Scientist: What surface does the binder cover on our target, the DNA breaking-rejoining protein from Rhizobiaceae?

The target sequence, possibly one domain of the protein, is: MVLVGQQATAADKTVVVKFKPGARSTTVKGSLRGYDGVTYVIGANAGQAMSILFSPKNSSCYFNVTAPGAEEALFNGSTTGNEFSANLDASGNYEAQVYLMRNAARRNETCQYSMTVEIGG

The starting nanobody is: DVQLVESGGGVVQPGGSLRLSCVASGYSIRYMNMGWYRQAPGKEREKVAHISSSGFTYYADSAKGRFTISRDESKNTVYLQMNSLRPEDTAAYYCRAYDWRSGTAYWGQGTLVTVSS

The predicted pose of the binder on its target:
């Protein structure tokens, strides 16, 4: 079961986003397939501004943003688009989750993307 | 269909402990933010704790230091360990799952916890 299940089973990854000293932005690149998801953990403080520009090569690939302490997304890319911008109300670990919509995931499509995260303030 | 079944409730004396379980079926909890809520008679339902799909935990002030949320993906189960229980913890406790991909939330039917001498 494990060998067969692993070959067919979706896998998630968690990536801590790091900025070079003094930098206010960073770009991460990634790839996912099928039901896989990638969660980017972005540390930030209340009062800062955060923006995320998402550039997928698959039109069924989206990202969501969830604030620290929230269960539900404060930004849903499948309904809003590829750009997130907000003044942050909470301090802690923000989660940007990249995924394919269900139909594209079911077809085992691939999403290659870049994501630029900027924190100002 | 996603179904959530809570268990582990019961009657316990003040200062006692209970461990609640929430078994999910129909979908993997690895794609969900999982939480515990409670509702005492005559009061609004309130969040107790949640654990994100990435493993980050969050607690209401009333639960901090006494309750611990955890999950076991291999059993598709989320737990709430409740220690140092007080009469004001008496409530129906509900498991909630939020599928961050679809934006859909699911609720269990609840398990009753009574803290009484």
């Amino acid at each position: 079961m494990v060998l067969v299940g692993q070959q067919a089973t979706a896998a998630d990854k968690t990536v801590v986003v790091k900025f070079k000293p003094g930098a206010r932005s960073t770009t991460v690149k990634g790839s996912l397939r099928g039901y896989d998801g990638v969660t980017y953990v972005i540390g930030a403080n209340a009062g800062q501004a955060m923006s995320i520009l998402f550039s997928p090569k698959n039109s069924s690939c989206y990202f969501n943003v969830t604030a620290p302490g929230a269960e539900e997304a404060l930004f849903n890319g499948s309904t809003t688009g590829n750009e997130f911008s907000a003044n942050l109300d909470a301090s802690g670990n923000y989660e940007a989750q990249v995924y394919l919509m269900r139909n594209a995931a079911r077809r085992n499509e691939t999403c290659q993307y870049s994501m630029t995260v900027e924190i100002g303030g | 269909d996603v179904q959530l079944v809570e268990s582990g409730g019961g009657v316990v004396q003040p200062g006692g402990s209970l461990r609640l379980s929430c078994v999910a079926s129909g979908y993997s909890i690895r794609y969900m933010n999982m939480g515990w809520y409670r509702q005492a008679p005559g009061k609004e339902r309130e969040k107790v704790a949640h654990i994100s799909s990435s493993g980050f935990t969050y607690y209401a002030d009333s639960a901090k230091g006494r309750f611990t949320i955890s999950r076991d993906e291999s059993k598709n189960t989320v737990y709430l360990q409740m220690n140092s229980l007080r009469p004001e913890d008496t409530a129906a406790y509900y498991c909630r799952a939020y599928d961050w991909r679809s934006g859909t939330a699911y609720w269990g039917q609840g398990t009753l916890v009574t803290v009484s001498s």

Colleague: It covers a face of strands and the adjoining loops. The target's strands present Asp12, Thr39, Asn64, Glu95, Gln97 and Tyr99, while its loops supply Tyr35 and a stretch from Pro68 to the acidic pair Glu71 and Glu72. Numbering is sequential along each chain, with no antibody scheme. All structures and outcomes here are computed, so experiments might show different effects on binding.

Scientist: What does G35Y do in the binder's CDR1?

Colleague: It ranks far lower than the starting design. Gly35 only grazes target Glu71, and with tyrosine there the complex cannot be placed reliably. There may be no room for a ring, but that is an inference.

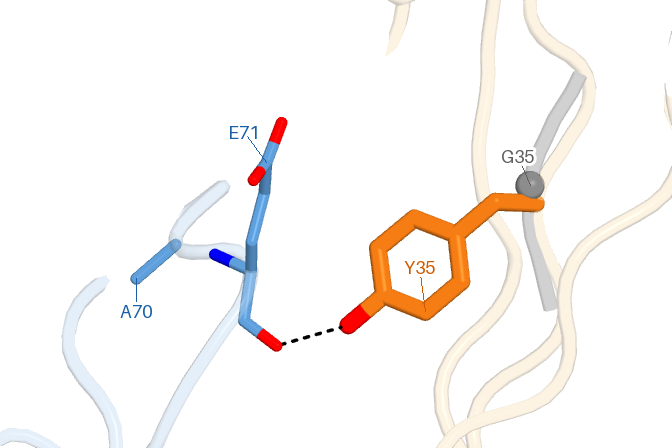
G35Y near target Ala70 and Glu71, with the old residue in gray, the new in orange and the target's residues in blue. In every panel, a dashed line is a polar contact in that particular model; only those that persist from model to model count as bonds in the text.

Scientist: And S52R+R96D, in CDR2 and CDR3?

Colleague: That variant scores far below the start, with no dependable binding geometry. Ser52 originally hydrogen-bonds to target Glu95, and Arg96 forms salt bridges with target Glu71 and Glu72. Aspartate could repel that acidic pair, and arginine could crowd the serine's site, but their effects cannot be separated.

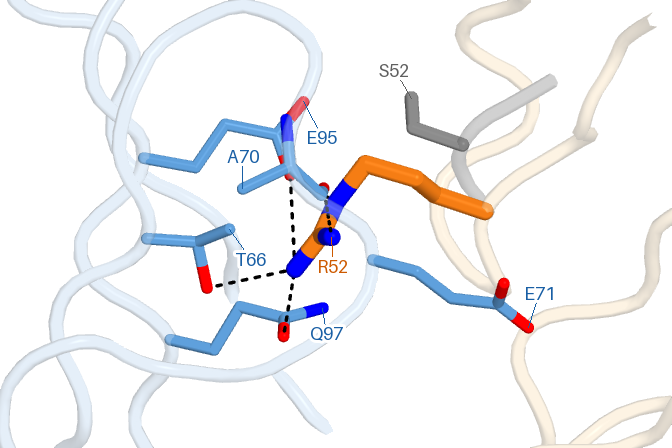
S52R with target Thr66, Ala70, Glu71, Glu95 and Gln97.

Scientist: How about Y58G in CDR2?

Colleague: The predicted effect is negative. Tyr58 rests against target Pro68 and Gly69, whereas glycine makes no lasting contact. Binder Arg96 gains packing against target Glu72, but that apparently does not make up for losing the ring's cover over the loop.

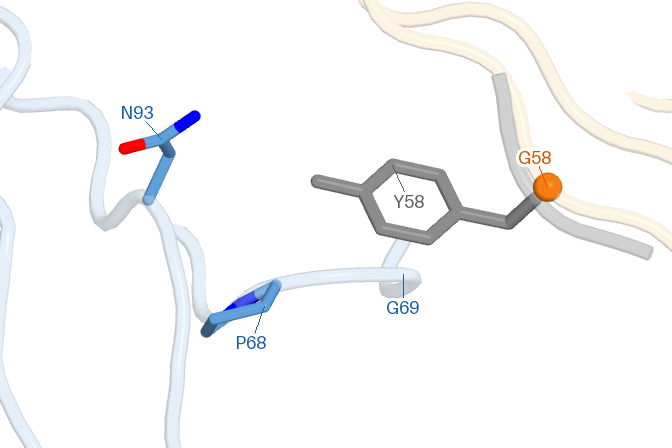
Y58G beside target Pro68, Gly69 and Asn93.

Scientist: What happens with Y98N in CDR3?

Colleague: It ranks higher and becomes the working design, the base for further mutations. Tyr98 lies against target Glu71 and Glu72, while asparagine touches only Glu71. That glutamate also gains a hydrogen bond from binder His50 and packing from Arg96, so the smaller residue may let its neighbours settle around it.

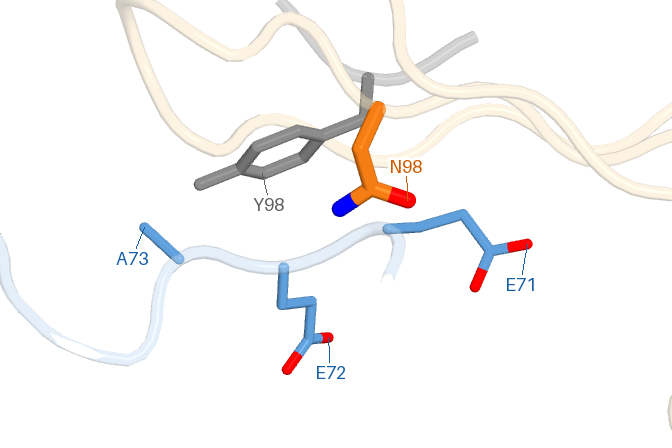
Y98N with target Glu71, Glu72 and Ala73.

Scientist: What about Y31S in CDR1?

Colleague: It scores far above the working design and is kept. In that design Tyr31 only brushes target Ala10, Asp12 and Tyr35, and serine has no steady partner. Binder Trp100 gains packing against target Gly37. Shedding a poorly used ring may help CDR3 settle, though the contacts hardly explain so large a gain.

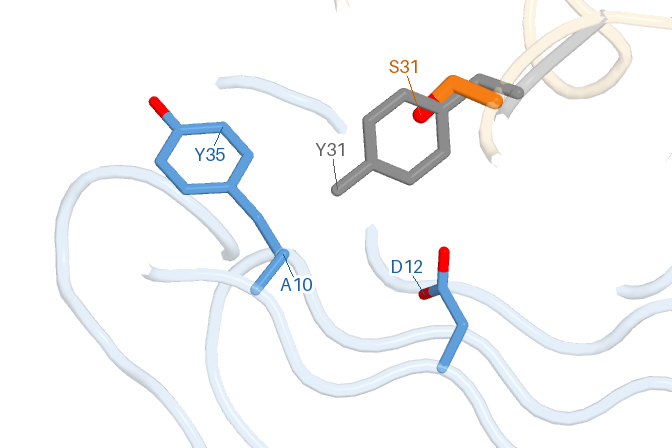
Y31S near target Ala10, Asp12 and Tyr35.

Scientist: And its neighbour, with R30P?

Colleague: That ranks lower. Arg30 skims target Ala10 and Asp12, and proline skims only Asp12. Farther away, packing is lost between binder Asn33 and target Glu71, and between binder His50 and target Ala70. Proline restricts the backbone, which might alter how CDR1 sits.

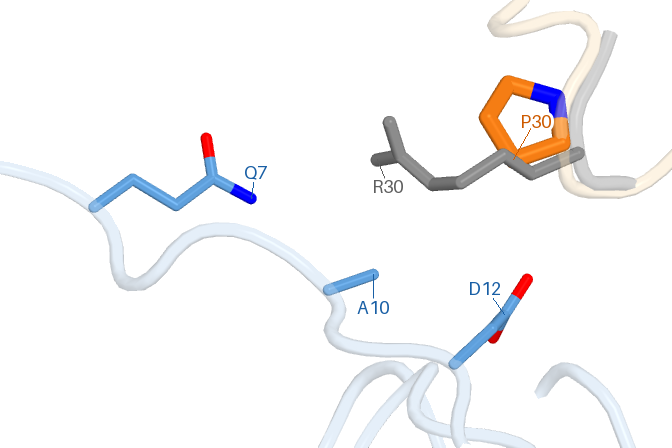
R30P with target Gln7, Ala10 and Asp12.

Scientist: How does S52H+Y58N fare in CDR2?

Colleague: It scores far below the working design. His52 keeps the hydrogen bond to target Glu95, presses against it and Thr66, and bonds to the Ala70 backbone. Asn58 bonds to the backbone of target Gly69 but gives up Pro68, and binder Arg96 loses packing against target Glu71. The added hydrogen bonds thus bring no net benefit, though neither mutation can be blamed alone.

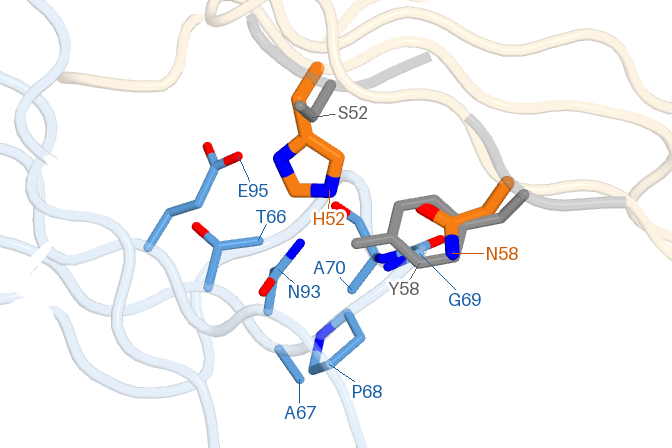
S52H+Y58N with target Thr66 through Ala70, Asn93 and Glu95.

Scientist: What does W100T do in CDR3?

Colleague: The predicted effect is neutral, and the working design keeps tryptophan. Trp100 lies against target Gly37, Gln97 and Tyr99. Threonine trades that packing for a hydrogen bond to Gln97, while binder Ser53 loses its own bond to that residue. The backbone hydrogen bond to target Asn64 survives, which may help explain why the ring is dispensable here.

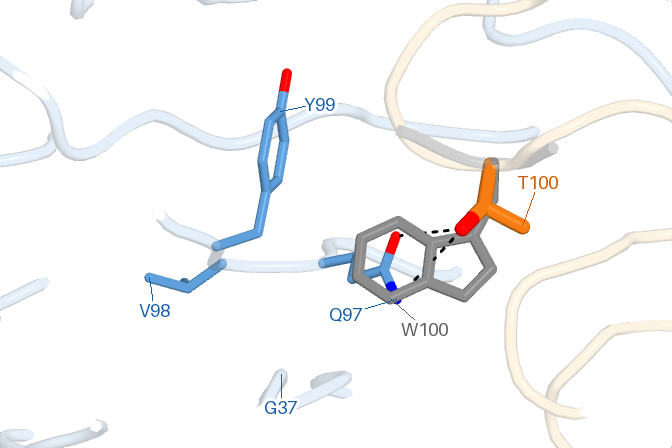
W100T beside target Gly37, Gln97, Val98 and Tyr99.

Scientist: And R101S, next along the loop?

Colleague: It ranks far lower. Arg101 forms a salt bridge with target Asp12, bonds to the backbone of target Tyr35, and uses its own backbone to bond to target Asn64. It also leans on target Tyr99, the only contact serine retains. Serine lacks the reach and charge to link these sites, and new packing by binder Arg30 and Asn98 apparently cannot compensate.

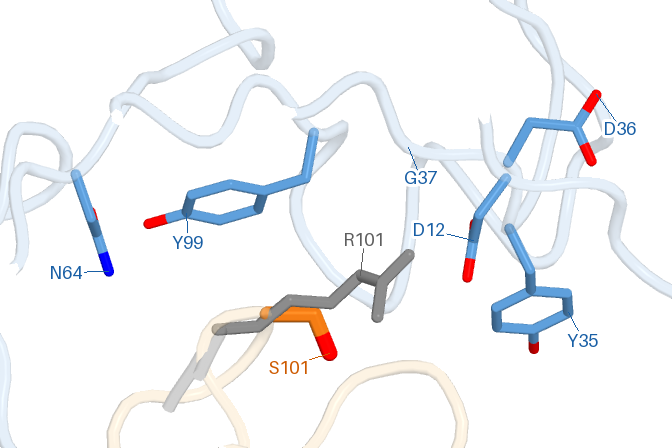
R101S with target Asp12, Tyr35, Asn64 and Tyr99.

Scientist: What about H50K in CDR2?

Colleague: The predicted effect is negative. His50 fits along target Gly69, Ala70 and Glu71, hydrogen-bonding to the glutamate. Lysine makes a salt bridge there and bonds to the other two backbones. However, binder Asn33 and Asn98 lose packing against target Glu71, and binder Arg96 loses its salt bridge to target Glu72. The added charge seems to disturb an existing network.

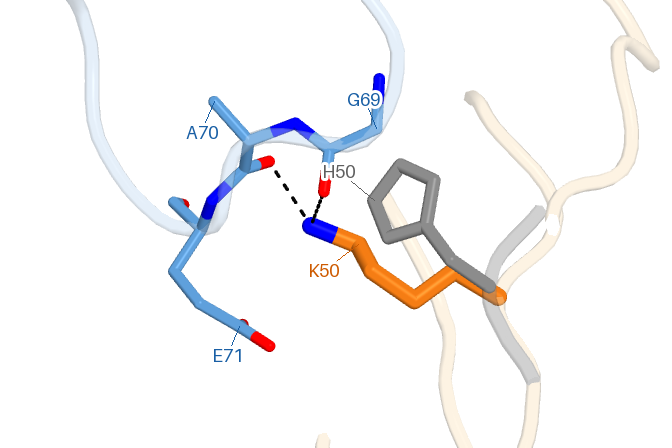
H50K beside target Gly69, Ala70 and Glu71.

Scientist: What comes of N98Y+W100R+R101S, all in CDR3?

Colleague: The variant scores far below the working design. Arg100 takes over Arg101's links to target Asp12 and Tyr35, Ser101 bonds through its backbone to target Ser78, and Tyr98 contacts target Glu72 and Ala73. The binder shifts, gaining CDR1 contacts while its Asn33, Tyr37 and Lys47 lose contacts with target Glu71 or Gly69. Moving the arginine does not preserve the interface in this combination.

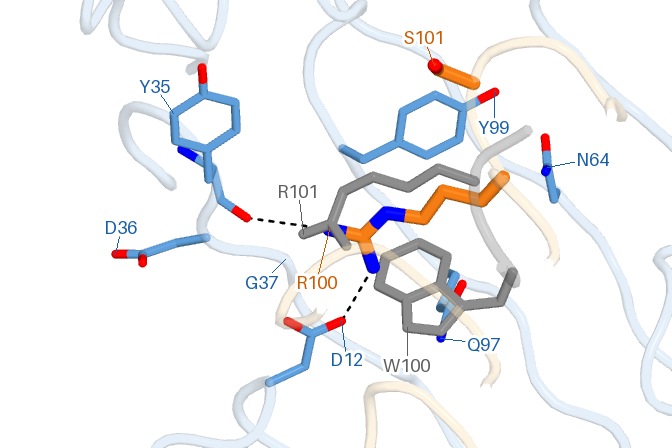
W100R+R101S with target Asp12, Tyr35, Asn64, Gln97 and Tyr99.

Scientist: How does S52Y compare?

Colleague: It ranks far lower. Tyrosine replaces serine's hydrogen bond to target Glu95 with packing and bonds to the backbones of target Gly69 and Ala70. Binder His50 loses its packing against those same two residues, suggesting that the large ring intrudes on its neighbour.

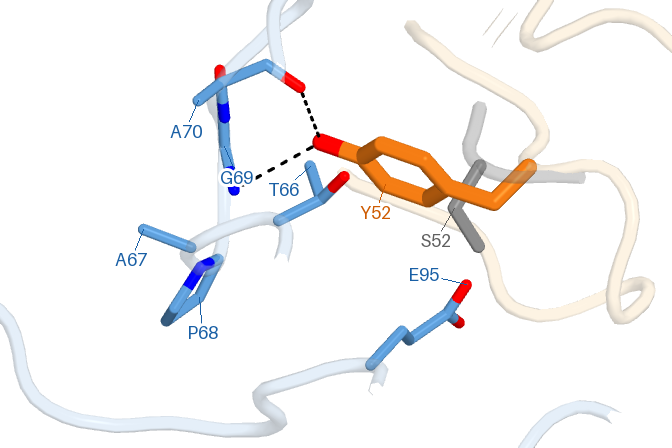
S52Y near target Thr66 through Ala70 and Glu95.

Scientist: And S54V+D99L, in CDR2 and CDR3?

Colleague: The predicted effect is positive, and both mutations join the working design. Ser54 makes only glancing contact with target Thr14, Thr39 and Glu95, while valine settles against Thr39, whose methyl group suits a small hydrophobic partner. Binder position 99 has no persistent contact before or after. Valine offers the visible explanation, but leucine could contribute indirectly.

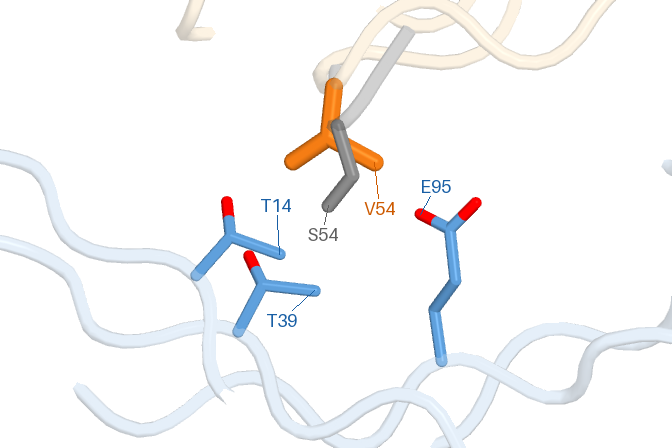
S54V with target Thr14, Thr39 and Glu95.

Scientist: What does R101L do?

Colleague: It scores far below the new working design. Leucine still touches target Tyr99 but loses the hydrogen bonds to target Tyr35 and Asn64. The binder moves, and its Arg30 loses a salt bridge with target Asp12. Hydrophobic bulk appears to be a poor substitute for arginine's polar tip.

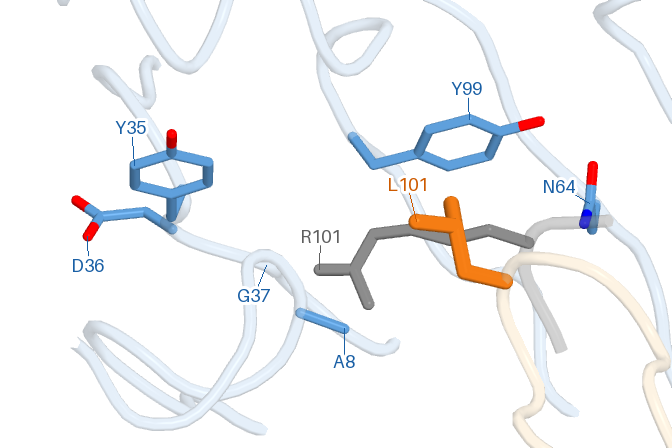
R101L near target Tyr35, Gly37, Asn64 and Tyr99.

Scientist: What about S52D?

Colleague: The predicted effect is strongly negative. A hydroxyl that hydrogen-bonds to target Glu95 gives way to a negative charge close to that glutamate, so repulsion is the likely cause. Binder Asn33, Arg96 and Asn98 also lose packing against target Glu71.

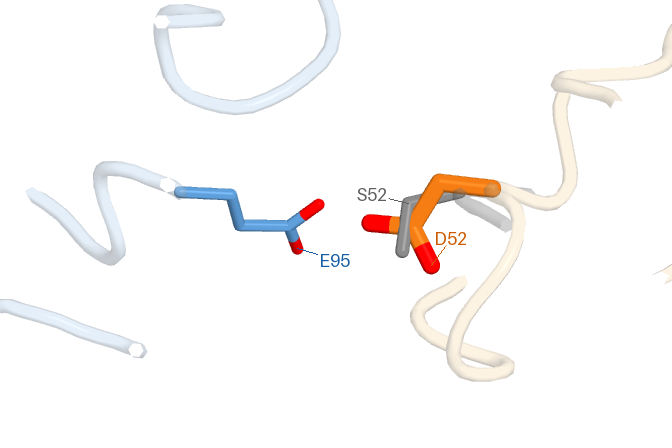
S52D beside target Glu95.

Scientist: How does R30S+T57P+T104E fare, with a mutation in each CDR?

Colleague: It ranks higher, and all three are carried forward. Ser30 replaces the salt bridge to target Asp12 with a hydrogen bond and close packing. Binder positions 57 and 104 have no stable target contact in either form. Val54 gains packing against target Thr14 and Glu95, while Arg96 and Asn98 lose theirs against target Glu71. Proline might shape CDR2 favorably, but the credit belongs to the set.

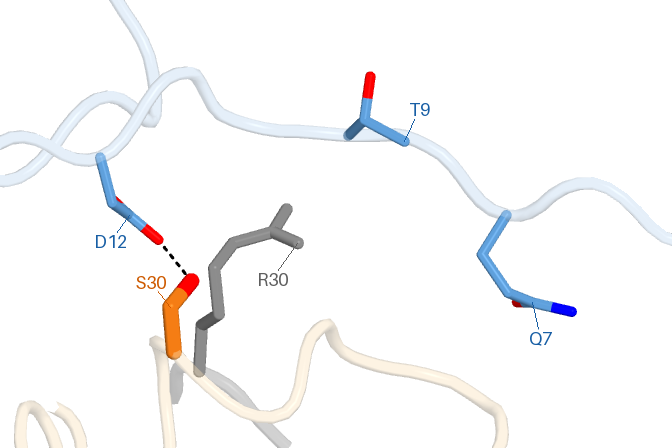
R30S with target Gln7, Thr9 and Asp12.

Scientist: And S53R in CDR2?

Colleague: That scores far below the working design. Ser53 hydrogen-bonds to target Glu95 and Gln97, whereas arginine merely lies against Gln97, forming no salt bridge. Binder His50 also loses its hold on target Ala70, and Arg101 its bond to target Asn64. The site probably suits a short hydrogen-bonding group better than a long charged one.

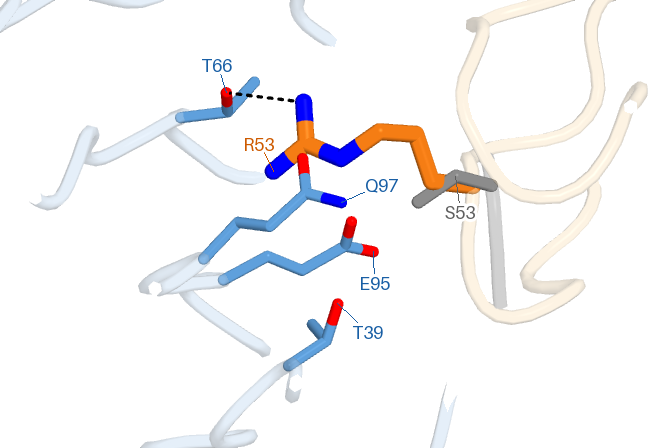
S53R with target Thr39, Thr66, Glu95 and Gln97.

Scientist: What happens with S30N in CDR1?

Colleague: It ranks about level, so serine stays. Asparagine gives up the hydrogen bond and packing with target Asp12 and only grazes it. That suggests Ser30's contacts contribute little by themselves.

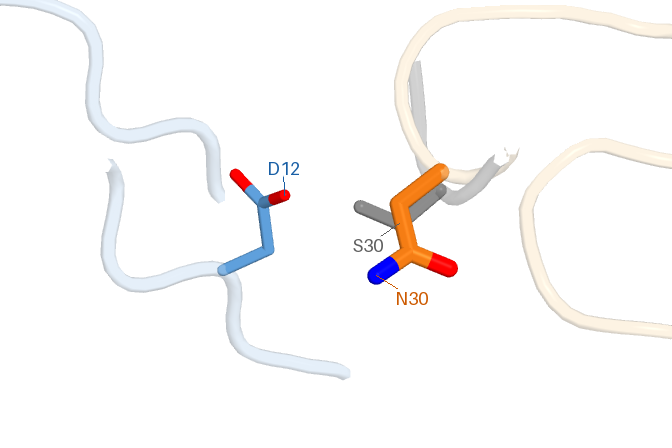
S30N beside target Asp12.

Scientist: And R101Y?

Colleague: The predicted effect is large and negative. Tyrosine keeps the packing against target Tyr99 but loses the salt bridge to target Asp12 and the hydrogen bonds to target Tyr35 and Asn64. As with serine and leucine, that packing alone seems insufficient.

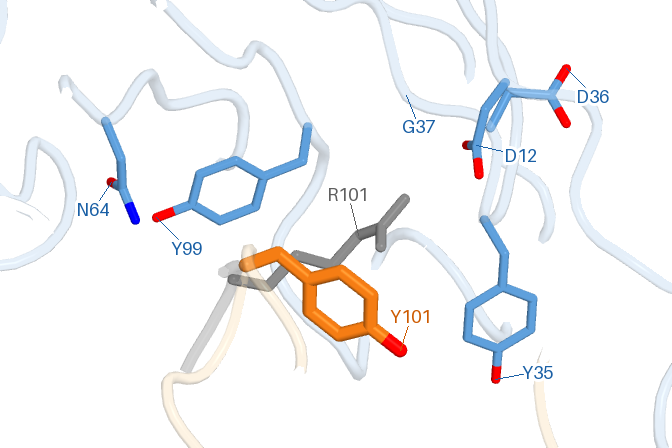
R101Y with target Asp12, Tyr35, Asn64 and Tyr99.

Scientist: Which design comes out best overall?

Colleague: The one carrying R30S+Y31S+S54V+T57P+Y98N+D99L+T104E. It ranks far higher than the start, and its interface is predicted with confidence.

Its sequence is: DVQLVESGGGVVQPGGSLRLSCVASGYSISSMNMGWYRQAPGKEREKVAHISSVGFPYYADSAKGRFTISRDESKNTVYLQMNSLRPEDTAAYYCRANLWRSGEAYWGQGTLVTVSS

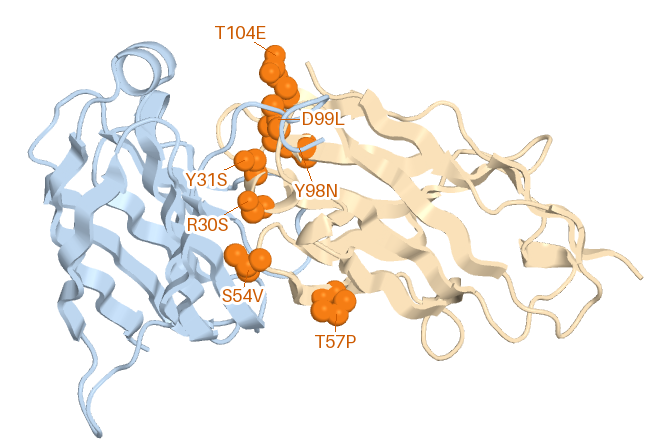
The final complex, with the target in pale blue, the binder in pale orange and side chains changed from the start as orange spheres.

Scientist: So what does this target want from a binder?

Colleague: The predictions favor arginine at binder position 101, linking target Asp12, Tyr35, Asn64 and Tyr99, and small hydroxyl side chains at 52 and 53, facing target Glu95 and Gln97. Along the target loop from Pro68 to Glu72, they favor keeping binder Tyr58 and His50. The binder's Asn33, Tyr37, Lys47 and Arg96 surround target Glu71, and its Phe56 covers target Val41 and Asn93, though none of these is tested alone.

They also favor serine at binder position 31 and asparagine at 98 over tyrosines, and possibly a small hydrophobic residue at 54. Position 100 tolerates threonine, and 30 accepts serine or asparagine. They disfavor proline at 30, tyrosine at 35, bulk or negative charge at 52, and arginine at 53. Although this surface is acidic, adding positive charge is not enough, as lysine at 50 shows. A new contact appears most useful when it leaves the surrounding network in place.